The target was a RAMP superfamily protein.

Target sequence: MEAGCSLEASGVDMAPADGGLEERHGMAVADLVFYPTAFMFHGRDVLYPSPQRLAYSLAKTYHTLYGVDLKGLADRASTALELVGMRIRTGWLNIGEARRVPVFYGRARLAIYGDVGVWLSLLKLGELTGVGISRAIGLGKYKLEKVIFMA

Starting binder sequence: MSYFEIAIMFVNALDDDDDDDDDYDKYWNSENNKYAELVLEFFKSKELQELLLKLLEKGGEEGFRKFIKKVKKEKVNKSEFKKKAKEFLKKL

The two are predicted to dock like this:
């Protein structure tokens, strides 16, 4: 039985108000297209699509929206998410008054192992909320361009 | 604009502060559960939904973010949230 492989990623919809997460196990590959995005960790910029920064950012947003603690899931990102490849650039984004924010943008491919439904649900949430810092001024947007479920 | 989109703007404004560090030990040990309570209150209250929509319409995104920043700074709880929204809206 094959799930659809289009951008509709089987059963991964907008996060509902009740915070439901799809249960599916296995492996998937996700292609992400990032608009200007920045992560910060321990006061330092992280200007690449780090699986850990991505996972914690999504878990934080999920908790604020739904009140559910996903730190344990985010902690497992080191084994559940693999940055298979990326084609990004870094640069500076002017935000007014001669202020600049360092950012990255471009493409990334993530392999997702184990709780793929849960991770894809979070990634779909991220298409709506963005990830990383300074989301309120437009940073951190991305598109989940393609999802391929592996048997 | 849907109320879910307003909630997303709400969440993003809550995360836009000076200690926007993804140090998750600090996040998970903080009082950030209070922010989830405010978002839940927003979803439960039609009046609050309408107030925040009006806040966005009159003050734009900047006014909205300024209000949420004030909610954070003053540690507004869920029982005060509607009152504070009304007060801020009157000042716009």

All structures and outcomes below are computational predictions, and none has been tested experimentally.

The first variant, D20F+Y35F, was strongly disfavored by the calculation relative to the starting binder. Binder loop residue D20 had rested against target I133 and hydrogen-bonded to the S134 backbone, while Y35, in binder helix 2, only grazed target T64. The variant could not be placed reliably, leaving the responsible substitution unclear.

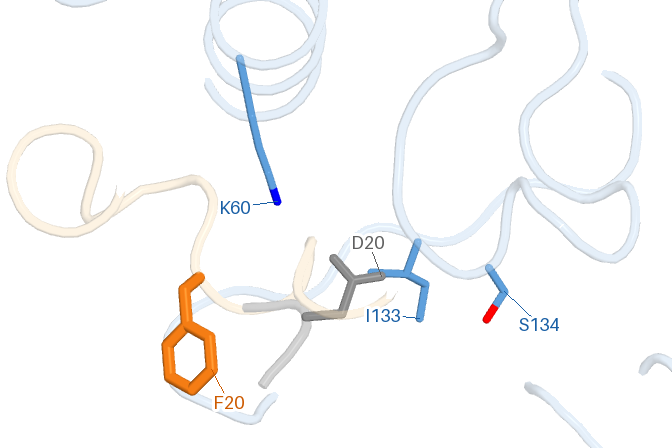
D20F laid onto the earlier pose near target K60, I133 and S134, with the old side chain gray, the new one orange and target residues blue. These views use one predicted model apiece and draw its polar contacts as dashes; the text goes by what most predictions agree on, which may be fewer bonds.

D21Y+L40Q strengthened the modelled interaction and became the working design. In the binder loop, Y21 packed against target H42, which aspartate had only brushed. In helix 2, Q40 reached target Y66 and hydrogen-bonded to the backbone of H63 and T64, bonds a leucine side chain cannot make. Either gain may have outweighed the losses elsewhere, including hydrogen bonds from binder Y27 and N33.

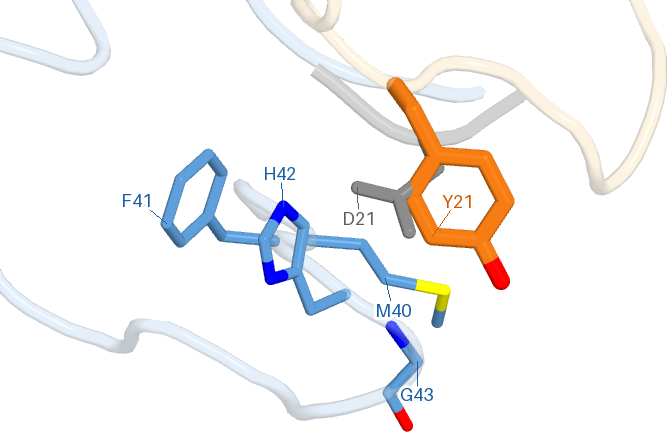
D21Y beside target M40, F41, H42 and G43.

With M1Q+R65G, the modelled interface deteriorated. Binder position 1 had no persistent contact in either form, but glycine removed the helix 4 side chain that lay against target A136, and binder N12 also lost touch with A136. R65G was therefore the likelier cause.

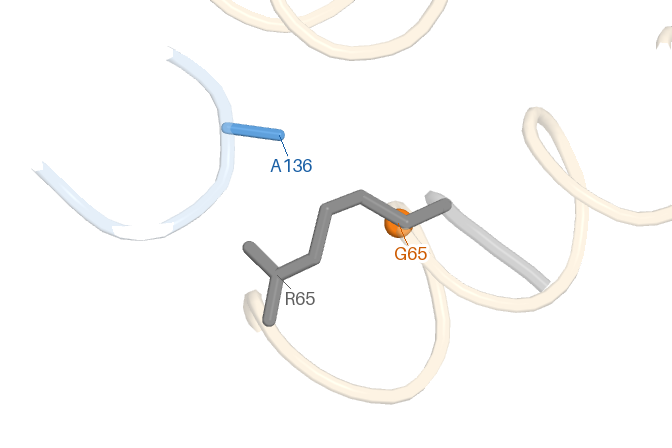
R65G near target A136.

N12S+D20W was predicted to impair binding severely. In binder helix 1, N12 had hydrogen-bonded to target R135 and the T129 backbone, and serine, probably too short, kept neither bond. Binder W20 lost the aspartate's salt bridge to target K60 and its contact with I133, and the binder shifted.

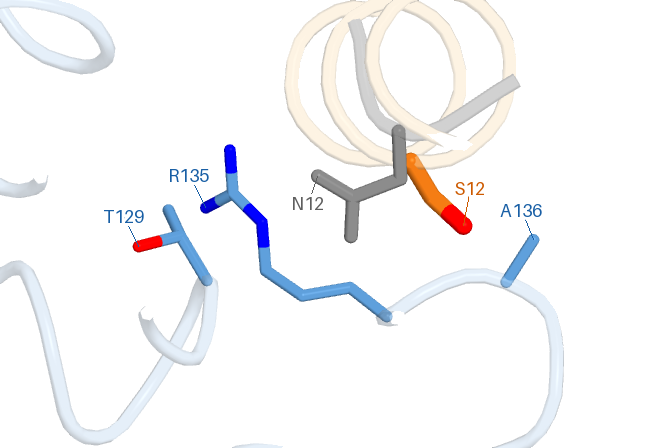
N12S with target T129, R135 and A136.

S2V+I8M+N12E+V39L made the modelled interaction much weaker. Binder E12 stayed against target R135 but lost both hydrogen bonds, plausibly in part because glutamate lacks asparagine's amide donor. In the altered pose, binder M8 retained target T129 but not L128. Binder L39 kept the valine's partners, and position 2 stayed off the interface.

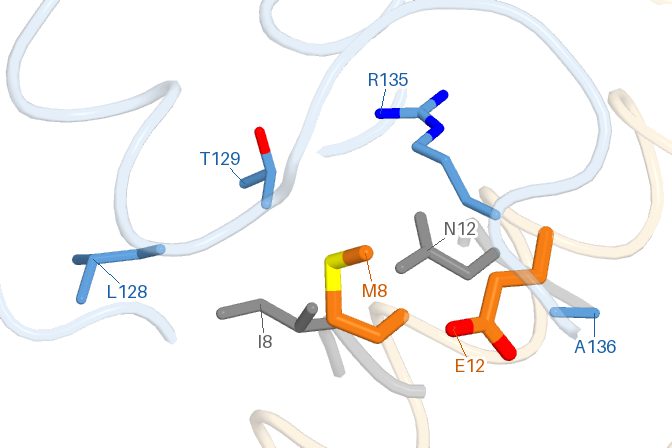
N12E and I8M with target L128, T129, R135 and A136.

The calculation heavily disfavored F4H+E5A+D22L+Q40R. Binder F4 had lain against target L128, D22 had formed a salt bridge with target R53, and Q40 had bonded to the target backbone, whereas E5 had no stable partner. No dependable binding arrangement emerged, so the damage could not be traced to one substitution.

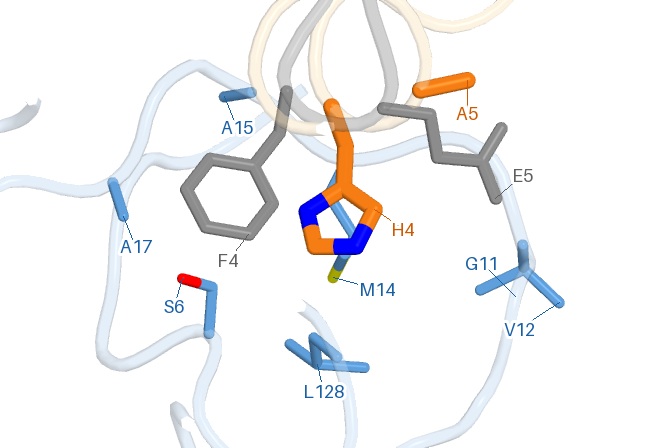
F4H and E5A laid onto the earlier pose, near target residues including M14, A15 and L128.

D22F+Y24L left the modelled interaction essentially unchanged and was not retained. In the binder loop, F22 met target F41 in place of R53 and Y56, while the smaller L24 kept target Y56 and K71 but lost A59. The salt bridge to R53 thus appeared replaceable.

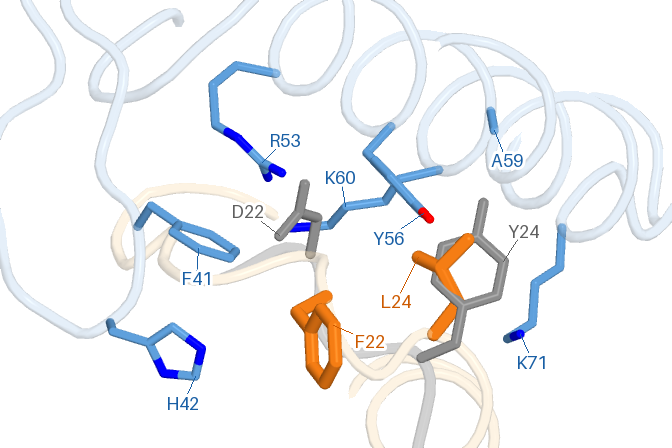
Y24L and D22F among target F41, R53, Y56, A59 and K71.

Under I8Y+N33Q, the modelled interface deteriorated sharply. Binder Y8 left target L128 and hydrogen-bonded to the R135 backbone, and Q33 in helix 2 bonded to target H63. However, the binder moved and its N12 lost both hydrogen bonds, suggesting that the bulky tyrosine had displaced helix 1.

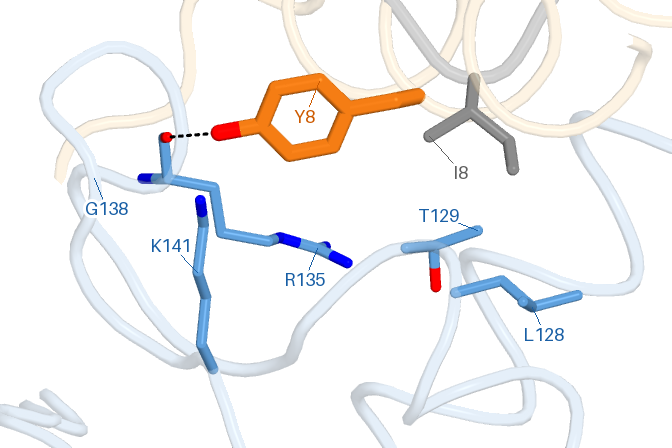
I8Y with target L128, T129 and R135.

D20N+Y21S was neither favored nor disfavored by the calculation, and the working design stood. Binder N20 gave up target K60 and I133, while S21 exchanged packing against target H42 for a bond from its own backbone to K60. New backbone bonds from the loop may have offset the lost side-chain contacts.

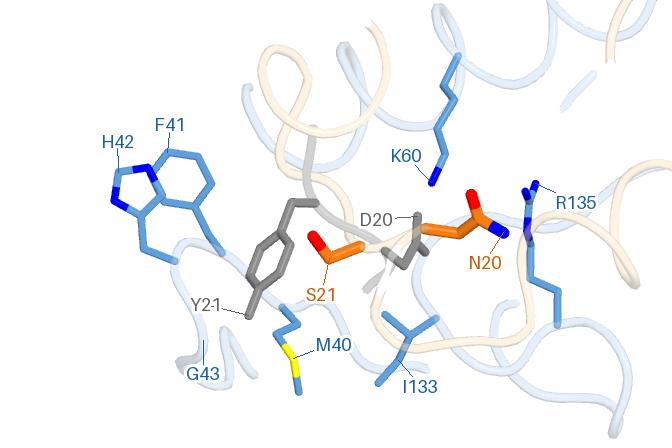
D20N and Y21S near target H42, K60 and I133.

F4H+A7Q+Y24L+Q40M greatly weakened the modelled interaction. It made binder positions 4 and 7 more polar beside target L128 and L65, removed the Y24 ring, and took the hydrogen-bonding amide from position 40. Y24L had been tolerated in another combination, casting suspicion on the other three, but the variant's placement was too uncertain to interpret.

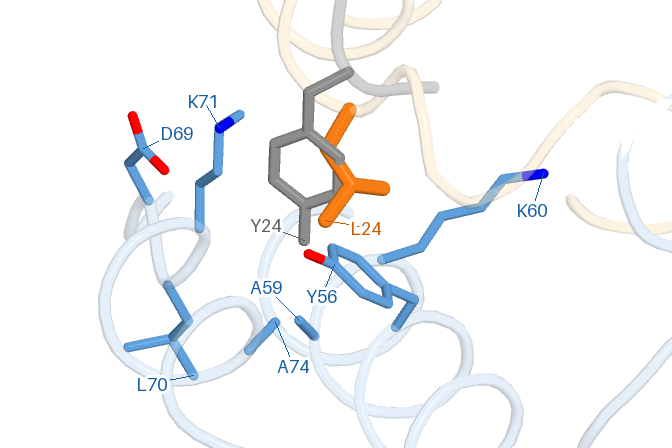
Y24L with target Y56, A59 and K71.

D20Y+Y21D made little difference to predicted binding and was set aside. Binder Y20 traded a salt bridge for packing against target K60, G132 and I133, and D21 hydrogen-bonded to the backbone of target H42 and G43. An aromatic residue could therefore fit at position 20, at least in this setting.

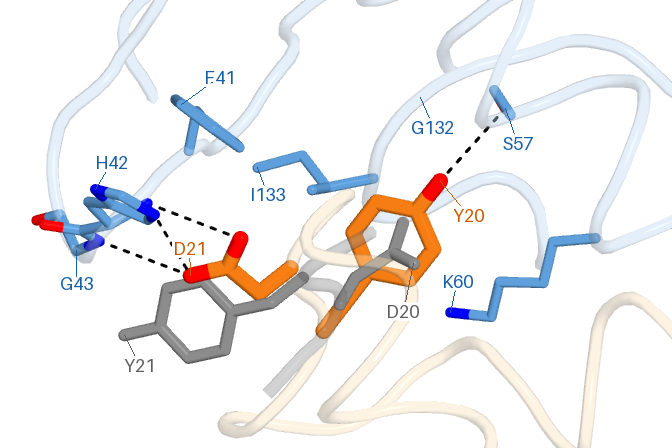
D20Y and Y21D with target H42, G43, K60, G132 and I133.

For D15E+D22P, the modelled interaction became weaker. E15, in binder helix 1, preserved the salt bridge to target R135, but P22 lost target R53 and Y56, and the pose changed. Since phenylalanine had shed the same contacts without an overall penalty, proline's rigid backbone or the longer side chain at 15 seemed a likelier explanation.

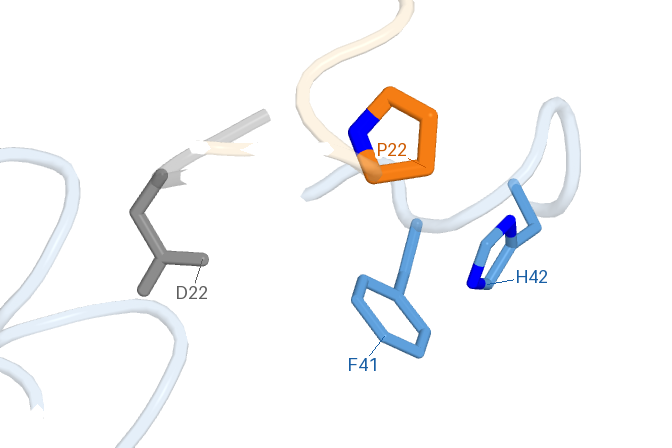
D22P near target F41 and H42, with the old binder laid onto the new pose.

A36V+E57Q was predicted to improve binding and was carried forward. In binder helix 2, valine covered target H63 as well as T64, which alanine had already touched. Position 57, in helix 3, remained away from the target, so the added nonpolar bulk at 36 probably mattered more. A salt bridge also appeared between binder D25 and target K71.

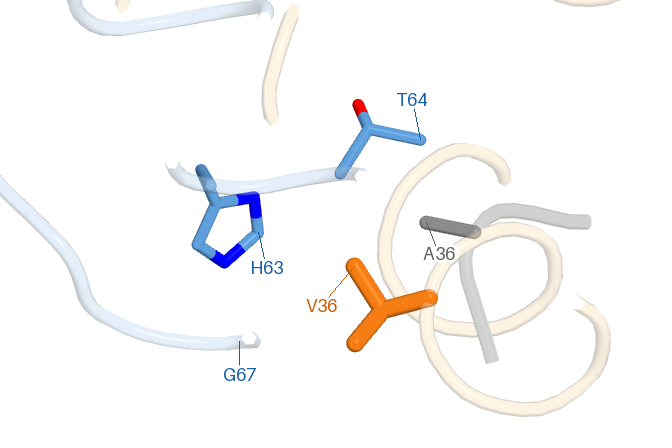
A36V with target H63, T64 and G67.

D15N+D17G left the modelled interface about as good as that of the working design and was not adopted. Binder N15 replaced a salt bridge to target R135 with a hydrogen bond to T64, apparently an even exchange. Loop position 17 made no lasting contact before or after.

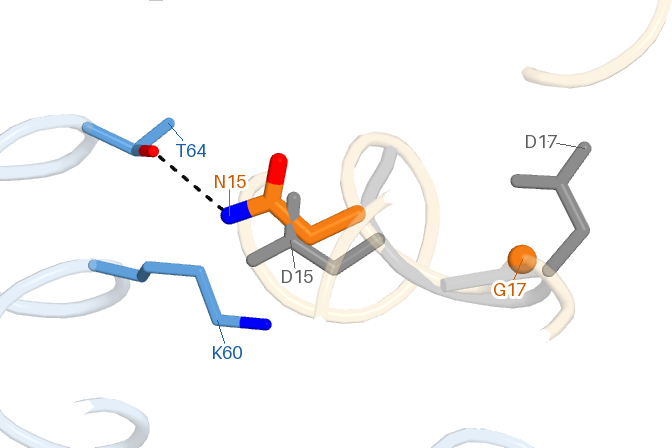
D15N and D17G near target K60 and T64, with the old binder laid onto the new pose.

The calculation favored D15N+Y27W+W28Y+Y35K, which became the working design. In the binder loop, the larger W27 ring spanned target K60 and H63, where tyrosine had reached only K60. Binder Y28 kept target H63, left K60 and gained a hydrogen bond to D69. Binder N15 again bonded to target T64, which K35 only skimmed. As D15N had been neutral alongside D17G, the aromatic exchange was a plausible source of the gain, though it was not isolated.

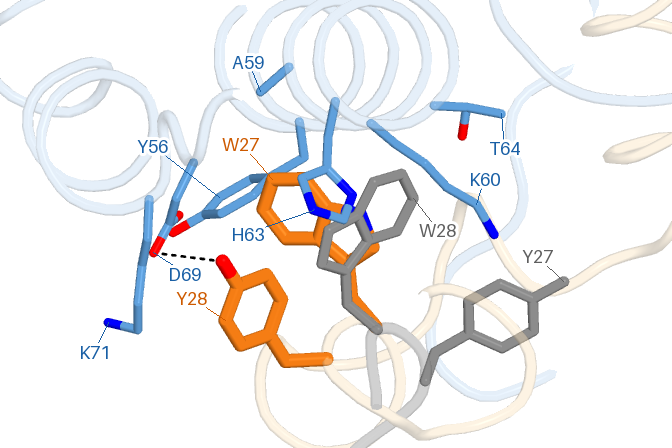
W28Y and Y27W with target K60, H63 and D69.

With V36D+Q40L, the modelled interface deteriorated markedly. Binder D36 largely withdrew from target H63 and T64, consistent with the cost of burying a charge where valine had packed. Binder Q40 had by then only fleeting contact with target Y66 and G67, and leucine made no stable contact. The binder shifted, and its Y28 lost target D69.

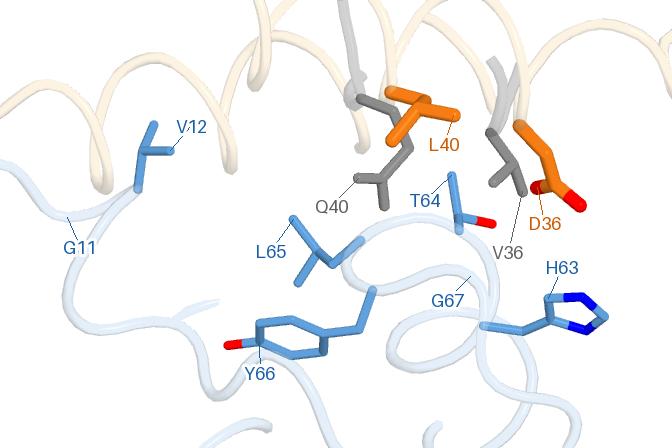
V36D and Q40L near target H63, T64, Y66 and G67.

The best design overall combined D21Y+L40Q, A36V+E57Q and D15N+Y27W+W28Y+Y35K. Its modelled interaction was much stronger than that of the starting binder, and its interface was predicted with confidence.

Final binder sequence: MSYFEIAIMFVNALNDDDDDYDDYDKWYNSENNKKVELVQEFFKSKELQELLLKLLQKGGEEGFRKFIKKVKKEKVNKSEFKKKAKEFLKKL

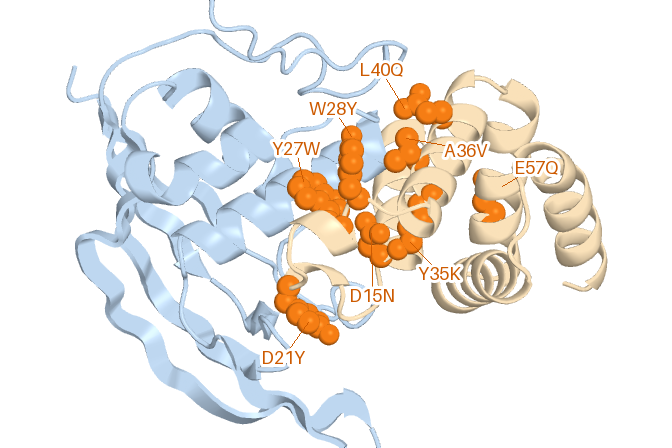
The final complex, with the target pale blue, the binder pale orange and side chains that differ from the start as orange spheres.

Taken together, the predictions favored a binder with nonpolar helical side chains (F4, I8, V11, V36, V39 and F43) against target H63, T64, L65, L128 and T129. They also favored asparagine at binder position 12, bonding to target T129 and R135, and arginine at binder position 65, resting on target A136. In the loop, the preferred design set aromatic Y21, Y24, W27 and Y28 against target H42, Y56, K60 and H63, with the Y28 hydroxyl suited to target D69. Binder position 15 accepted aspartate or asparagine, and positions 20 to 22 and 24 tolerated several replacements. Glutamine was the preferred residue at 40, although its contacts faded and it was never changed alone.

The calculation disfavored variants that replaced binder N12 or R65, put methionine or tyrosine at 8, or introduced histidine at 4, proline at 22 or aspartate at 36. Each of these came with other substitutions, so their individual costs remain inferred.